Scientist: Which surface does the binder cover on this heavy-metal-associated domain-containing protein from Methanothrix sp.?

The target sequence is MRPKHNDLTQRIKGTRAEEGYRLRPAHKRAAKRPKKVGLDMSGNKRIELKISGMACGGCSAAVEKALAGLDGVSSARVDLGEKTAYVEYDSARLSEQDFRRAVEAAGYKVE

The starting binder is DEEILREVRMILNEAENFDEILEDFKTPEQLRTAIRHHIAYMREFRRRRRKVKDPELRRLAEEADRAMMKELAKLREKLREILRELQ

A model of the two together, with the target as the first chain:
Amino acid sequence: MRPKHNDLTQRIKGTRAEEGYRLRPAHKRAAKRPKKVGLDMSGNKRIELKISGMACGGCSAAVEKALAGLDGVSSARVDLGEKTAYVEYDSARLSEQDFRRAVEAAGYKVE
Amino acid sequence: DEEILREVRMILNEAENFDEILEDFKTPEQLRTAIRHHIAYMREFRRRRRKVKDPELRRLAEEADRAMMKELAKLREKLREILRELQ
Repeated sequence: MRPKHNDLTQRIKGTRAEEGYRLRPAHKRAAKRPKKVGLDMSGNKRIELKISGMACGGCSAAVEKALAGLDGVSSARVDLGEKTAYVEYDSARLSEQDFRRAVEAAGYKVE
Repeated sequence: DEEILREVRMILNEAENFDEILEDFKTPEQLRTAIRHHIAYMREFRRRRRKVKDPELRRLAEEADRAMMKELAKLREKLREILRELQ
């Protein structure tokens, strides 16, 4: 007997759901916020990184892990079909070169 | 275990397209890197799979594991093929 598909369809079609291959909502101003003089920065930036050499789930998982492991990244997702990583990060702490270095250390290239 | 369900979907979709995916690998270095990461991912997936209690999800996770084993064999055969051509 097959399980019902209704729950899966509803979760996929949710109007406000940002799960799986979509970016998660930006983190609210939470415990990760650095201490600042009168300034409260929670404006994460988003970047898309085109990555070559990545063709299977093991490859994309390795890239995702490398990016997500950087201090200052709030989310990292890789779309293998588009060969693109979507990264949300604290631009006061990280730059594009940090992402390029992490991807290259994993064995892939940022184009 | 919604995270495991997402992984299983990704793995099975990859398996359906893996012959086309293999065409993207051109060099021994690409394949060695892919094989290393494939093995590492399989190990992590197997650890997470042991915690699955839902019988239906467990069956799907076992199917995904078998698919990844077949993919690994294809990656290794492609590497052997390329290395023979360099002789």

Colleague: It lies across the target's A55–C56 loop, the following helix and nearby Y108. All the structures and outcomes here are model predictions, untested by experiment.

Scientist: The first round mutates the binder with M10R, I21R and R48Q. Only I21, in helix 1, has steady contacts, with target A55 and C56. What happens?

Colleague: Binding is predicted to improve greatly, making this the working design. The binder repositions: R10 forms a salt bridge with target E64 and a hydrogen bond to the V78 backbone, while R21 lies against target A55 and L80 and hydrogen-bonds to the A55 backbone. Q48 stays free. Arginine's reach and polar tip may help, though no mutation is isolated.

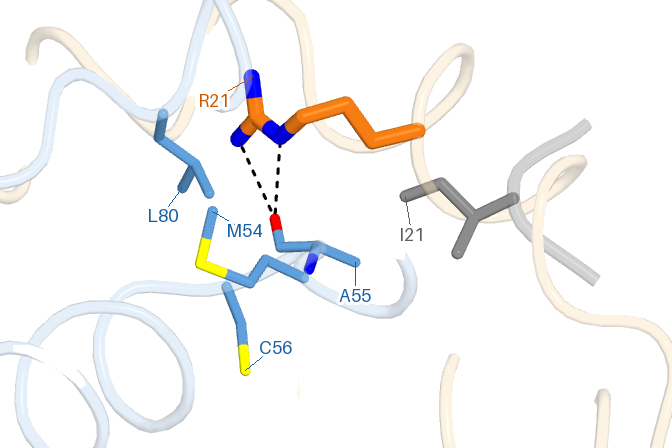
I21R beside target A55, C56 and L80, with the old side chain gray, the new one orange and target residues blue. Each close-up shows one of several predicted models, with close polar atoms joined by dashes; some don't hold up in repeat predictions, and the text doesn't count them.

Scientist: What about L12Y, H37I and L75Y? L12 is free, L75 grazes target C56, and H37, in helix 2, nestles against target G58, A62 and Y108, hydrogen-bonding to the tyrosine.

Colleague: This variant is far less likely to bind, by the model, and is dropped. No reliable placement emerges. Isoleucine cannot make that hydrogen bond, but the bulky tyrosines could also be responsible.

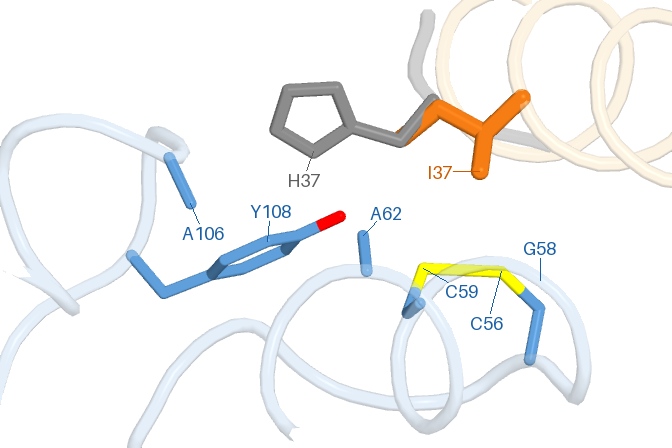
H37I with target G58, A62 and Y108.

Scientist: And F25A with R59F? F25, in a binder loop, rests on target A55, while R59 has no partner.

Colleague: The pair is predicted to impair binding and is discarded. Neither new residue holds the target, and binder T33 leaves target G107. Alanine may be too short to cover the target's loop.

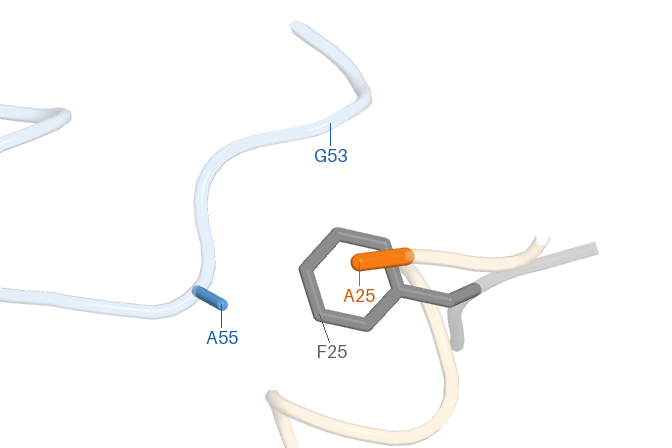
F25A near target G53 and A55.

Scientist: Next come F18H, E71V and L75M. F18 covers target A55 and C56, which the other two, in helix 3, approach only lightly at C56.

Colleague: They are predicted to destabilize the complex severely, so none stays. H18 hydrogen-bonds to the target A55 backbone but leaves C56, which M75 now contacts and V71 only grazes. Binder H37 and H38 lose their hold on target G58. Perhaps this patch prefers a nonpolar ring.

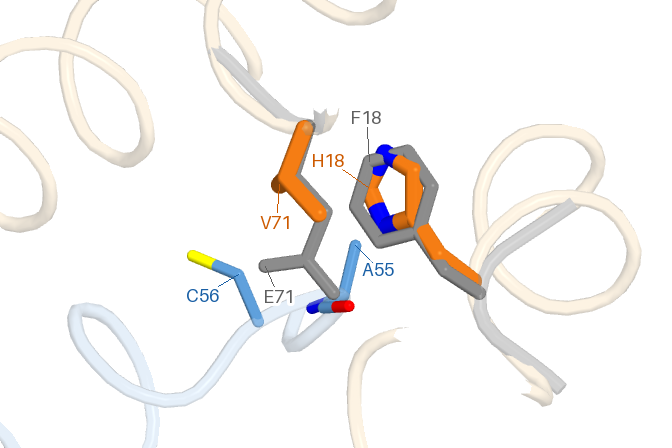
F18H and E71V by target A55 and C56, with the old binder overlaid on the new pose.

Scientist: How about I4F, N17G and K51R, all at positions without steady contacts?

Colleague: These are predicted to stabilize the complex and join the working design. The binder adjusts, and F4 meets target L23, while G17 and R51 remain free. The added hydrophobic contact is a plausible contributor.

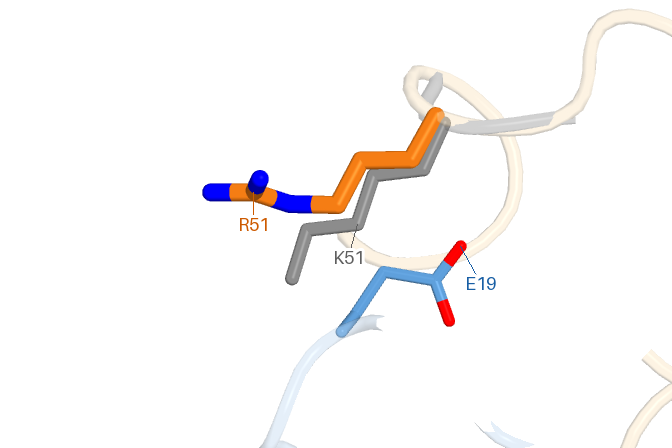
K51R near target E19, with the old binder overlaid on the new pose.

Scientist: What does H38Q do alone? H38 touches target C56 and hydrogen-bonds to the G58 backbone.

Colleague: It is predicted to improve binding and is kept. Q38 makes the same contacts in a shifted complex, so they don't explain the gain. The flexible amide may meet that backbone at a better angle.

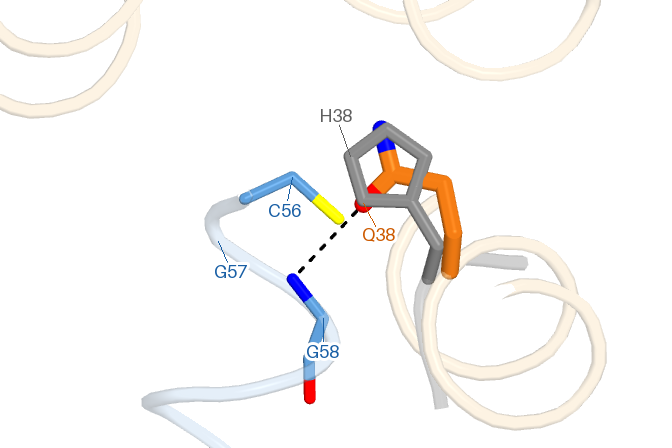
H38Q beside target C56, G57 and G58.

Scientist: Now R9N, H37Q and E56K. Of these, only H37 is engaged, still with target G58, A62 and Y108.

Colleague: The model makes binding much less likely, and the working design stands. Q37 keeps those contacts and adds a hydrogen bond to the target A106 backbone. N9 skims target R22 and L23, and K56 meets target Y21, but binder E7 loses target L23 and its salt bridge to R24. The binder's displacement may outweigh the additions.

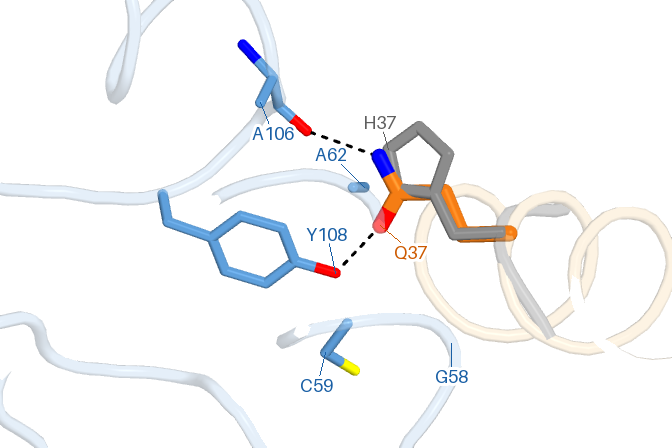
H37Q among target G58, A62, A106 and Y108, with the old binder overlaid on the new pose.

Scientist: And D1S with F25L? D1 is free, and F25 now lies against target G53 and A55.

Colleague: The pair is predicted to stabilize the complex and is carried forward. L25 retains both contacts, and S1 brushes target residues R16 to E18. Binder R9 gains a hydrogen bond to target T9, and binder E56 reaches target L8 and R11. Leucine seems large enough where alanine may not be, though either mutation could supply the gain.

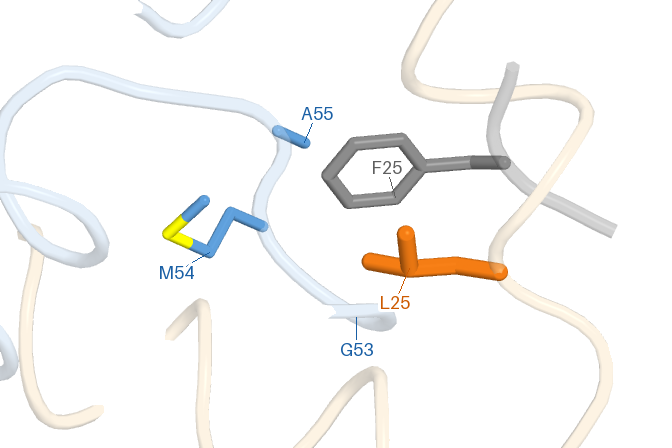
F25L against target G53, M54 and A55.

Scientist: What of R9E, D24Y and H37L? R9 hydrogen-bonds to target T9, D24 forms a salt bridge with target K83, and H37 holds its place at target Y108.

Colleague: Binding is predicted to be badly impaired, so they are dropped. L37 fills the same spot without hydrogen-bonding, Y24 loses the salt bridge, and E9 only skims target T9. The combined polar losses probably matter.

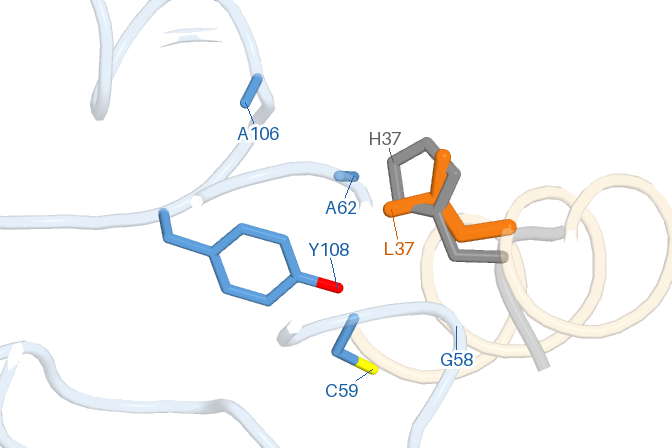
H37L with target G58, A62 and Y108.

Scientist: Then E44D and R51Y? In the working design, these helix 2 residues touch target L23 and Y21, respectively.

Colleague: Predicted binding is essentially unchanged, and neither is adopted. Both contacts vanish, and binder F4 and E7 also leave target L23, suggesting that this edge is forgiving.

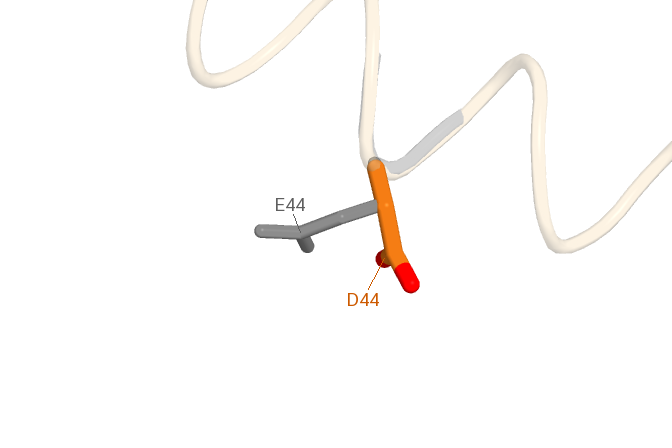
E44D, with the old binder overlaid on the new pose and no target residue close enough to draw.

Scientist: Consider S1Y, H37N and Q38K. S1 brushes the target near A17, while H37 and Q38 hydrogen-bond to target Y108 and the G58 backbone, respectively.

Colleague: A large destabilization of the complex is predicted, and they are discarded. Y1 is free. N37 keeps its hydrogen bond and touches target A62, but no longer fits against G58 or Y108. K38 keeps target C56 and loses the backbone bond. A hydrogen bond at 37 may be insufficient without the ring's fit, although the change at 38 confounds this.

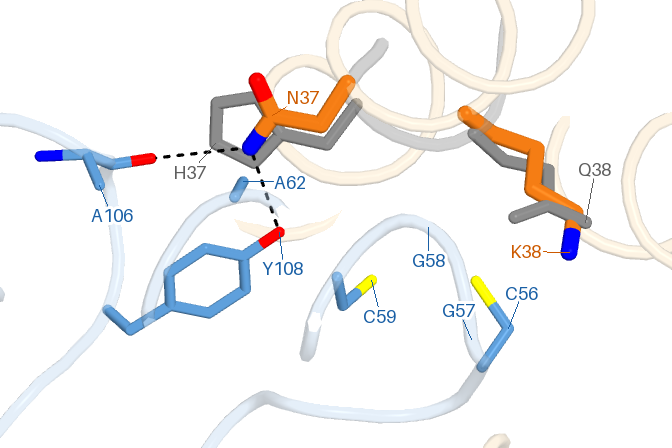
H37N and Q38K near target C56, G58, A62 and Y108.

Scientist: What about L22Y, R47Y and Q48E? L22 grazes target A55, R47 touches target Y21, and Q48 contacts target Y21 and L23, hydrogen-bonding to the Y21 backbone.

Colleague: By the model, binding is about as likely, so the working design remains. Y22 still grazes target A55, and Y47 is free. E48 keeps target L23 and trades Y21 for a salt bridge to R22, which may offset the losses.

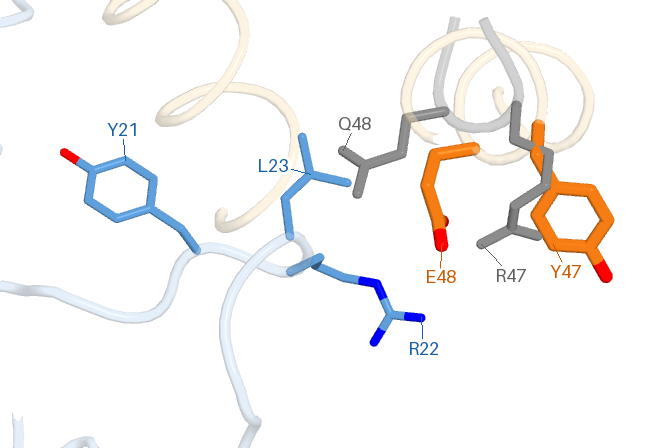
Q48E and R47Y beside target Y21, R22 and L23.

Scientist: And F4L, R9N and Y41F? F4 touches target L23, and R9 bonds to target T9. Y41 spans target L23, G57, G58 and A61, hydrogen-bonding to R24.

Colleague: The complex's predicted stability holds level, and they are not kept. L4 and N9 retain only glancing contacts. F41 still covers target G57, G58 and A61 and leans on R24, so the hydroxyl appears dispensable.

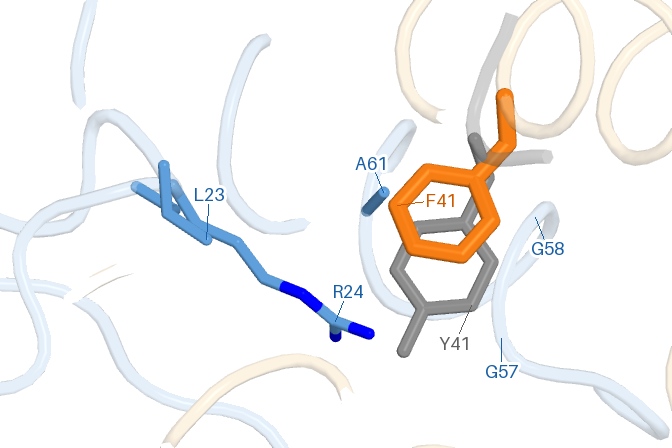
Y41F among target L23, R24, G57, G58 and A61.

Scientist: Suppose Y41F comes with F4W and E71S instead. F4 and Y41 start with those same contacts, and E71 grazes target C56.

Colleague: Binding is predicted to be much the same, leaving the working design in place. W4 touches target Y21 and L23, S71 is free, and F41 keeps the tyrosine's neighbors. Binder E14 gains polar contacts with target R24 and S60, without net benefit. Again, the ring at 41 seems sufficient.

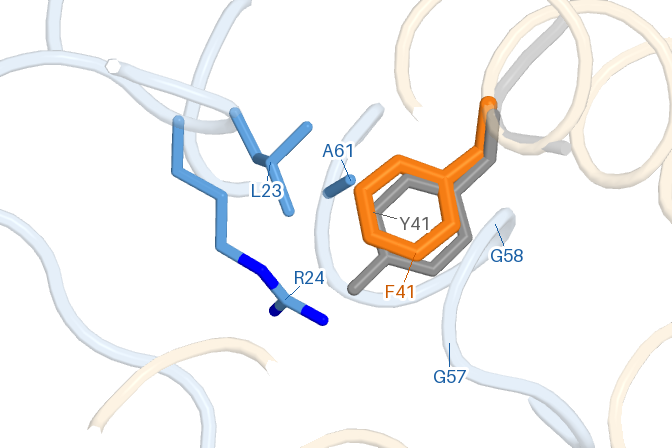
Y41F with target L23, R24, G57, G58 and A61.

Scientist: How do F4I, L25N and Y41E fare? F4 rests on target L23, L25 on target G53 and A55, and Y41 across the start of the target's helix.

Colleague: They are predicted to impair binding and are dropped. I4 is free, N25 exchanges its snug fit for a hydrogen bond to the target G53 backbone, and E41 keeps only target G58. Polar side chains probably cover these small residues poorly.

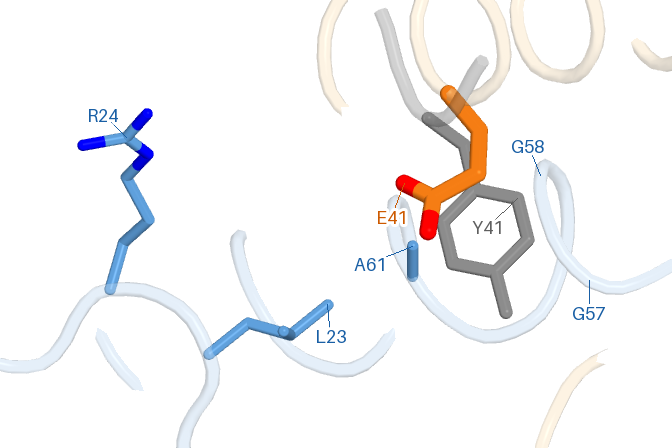
Y41E near target G57, G58 and A61.

Scientist: What about R10N, L22I and E56D? R10 bonds to target E64 and V78 but sits near the positive R24 and R77. L22 grazes target A55, and E56 touches target L8 and R11.

Colleague: The model sees little difference in binding, so none is adopted. N10 only skims target R24, I22 still grazes target A55, and D56 touches target P3 and forms a salt bridge with R11. That bridge, or relief from repulsion, may compensate for losing R10's bonds.

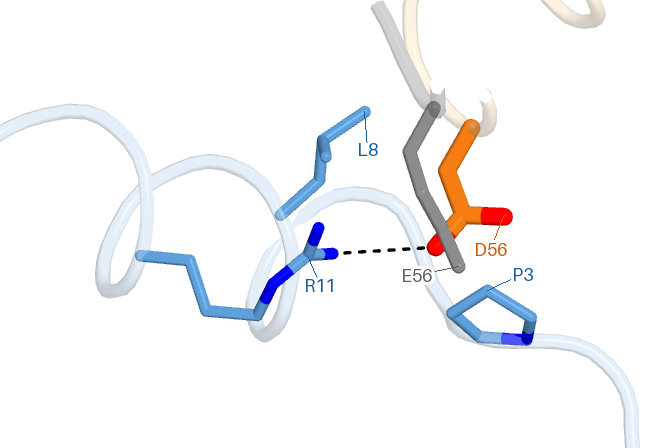
D56 from the E56D mutation, beside target P3, L8 and R11.

Scientist: And L22E with E44K? L22 lightly touches target A55, and E44 lies against target L23.

Colleague: Predicted stability is about the same, and the working design stays. E22 still grazes target A55, while K44, like binder F4 and E7, leaves target L23. Both positions appear tolerant.

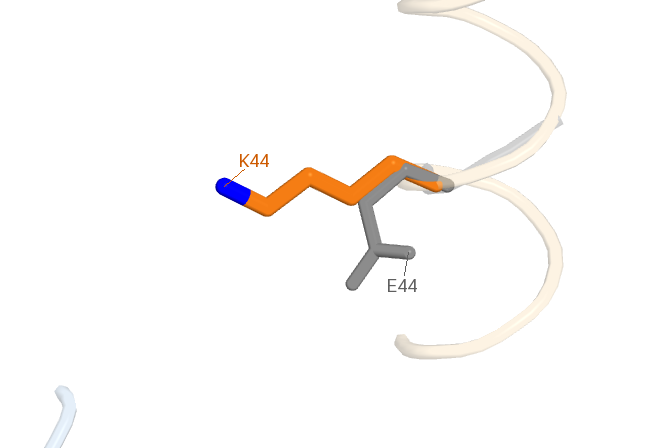
E44K, with the old binder overlaid on the new pose and no target residue close enough to draw.

Scientist: Which design is best overall?

Colleague: The one from round eight, carrying D1S, I4F, M10R, N17G, I21R, F25L, H38Q, R48Q and K51R. Its interface is confidently modelled, and it is predicted to bind far better than the start.

Its sequence is SEEFLREVRRILNEAEGFDERLEDLKTPEQLRTAIRHQIAYMREFRRQRRRVKDPELRRLAEEADRAMMKELAKLREKLREILRELQ

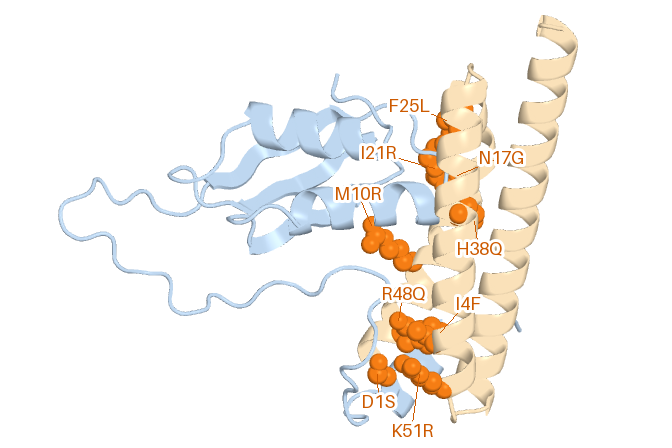
The final complex, with the target pale blue, the binder pale orange and side chains that differ from the start as orange spheres.

Scientist: So what does this target want from a binder?

Colleague: The predictions favor close cover of its G53–A62 stretch, with well-placed hydrogen bonds. On the binder, that means phenylalanine at 18 and leucine at 25 over the target's loop, arginine at 21 and glutamine at 38 bonding to target backbone, and an aromatic ring at 41. Histidine at 37 fits against and bonds to target Y108, and every variant replacing it fares far worse, though always alongside other mutations. D24 is worth keeping opposite target K83.

Binder positions 10, 22, 44, 47, 48 and 51 look more forgiving. The predictions argue against a tiny or polar residue at 25, or a charge at 38 or 41, with the caution that only H38Q is assessed alone.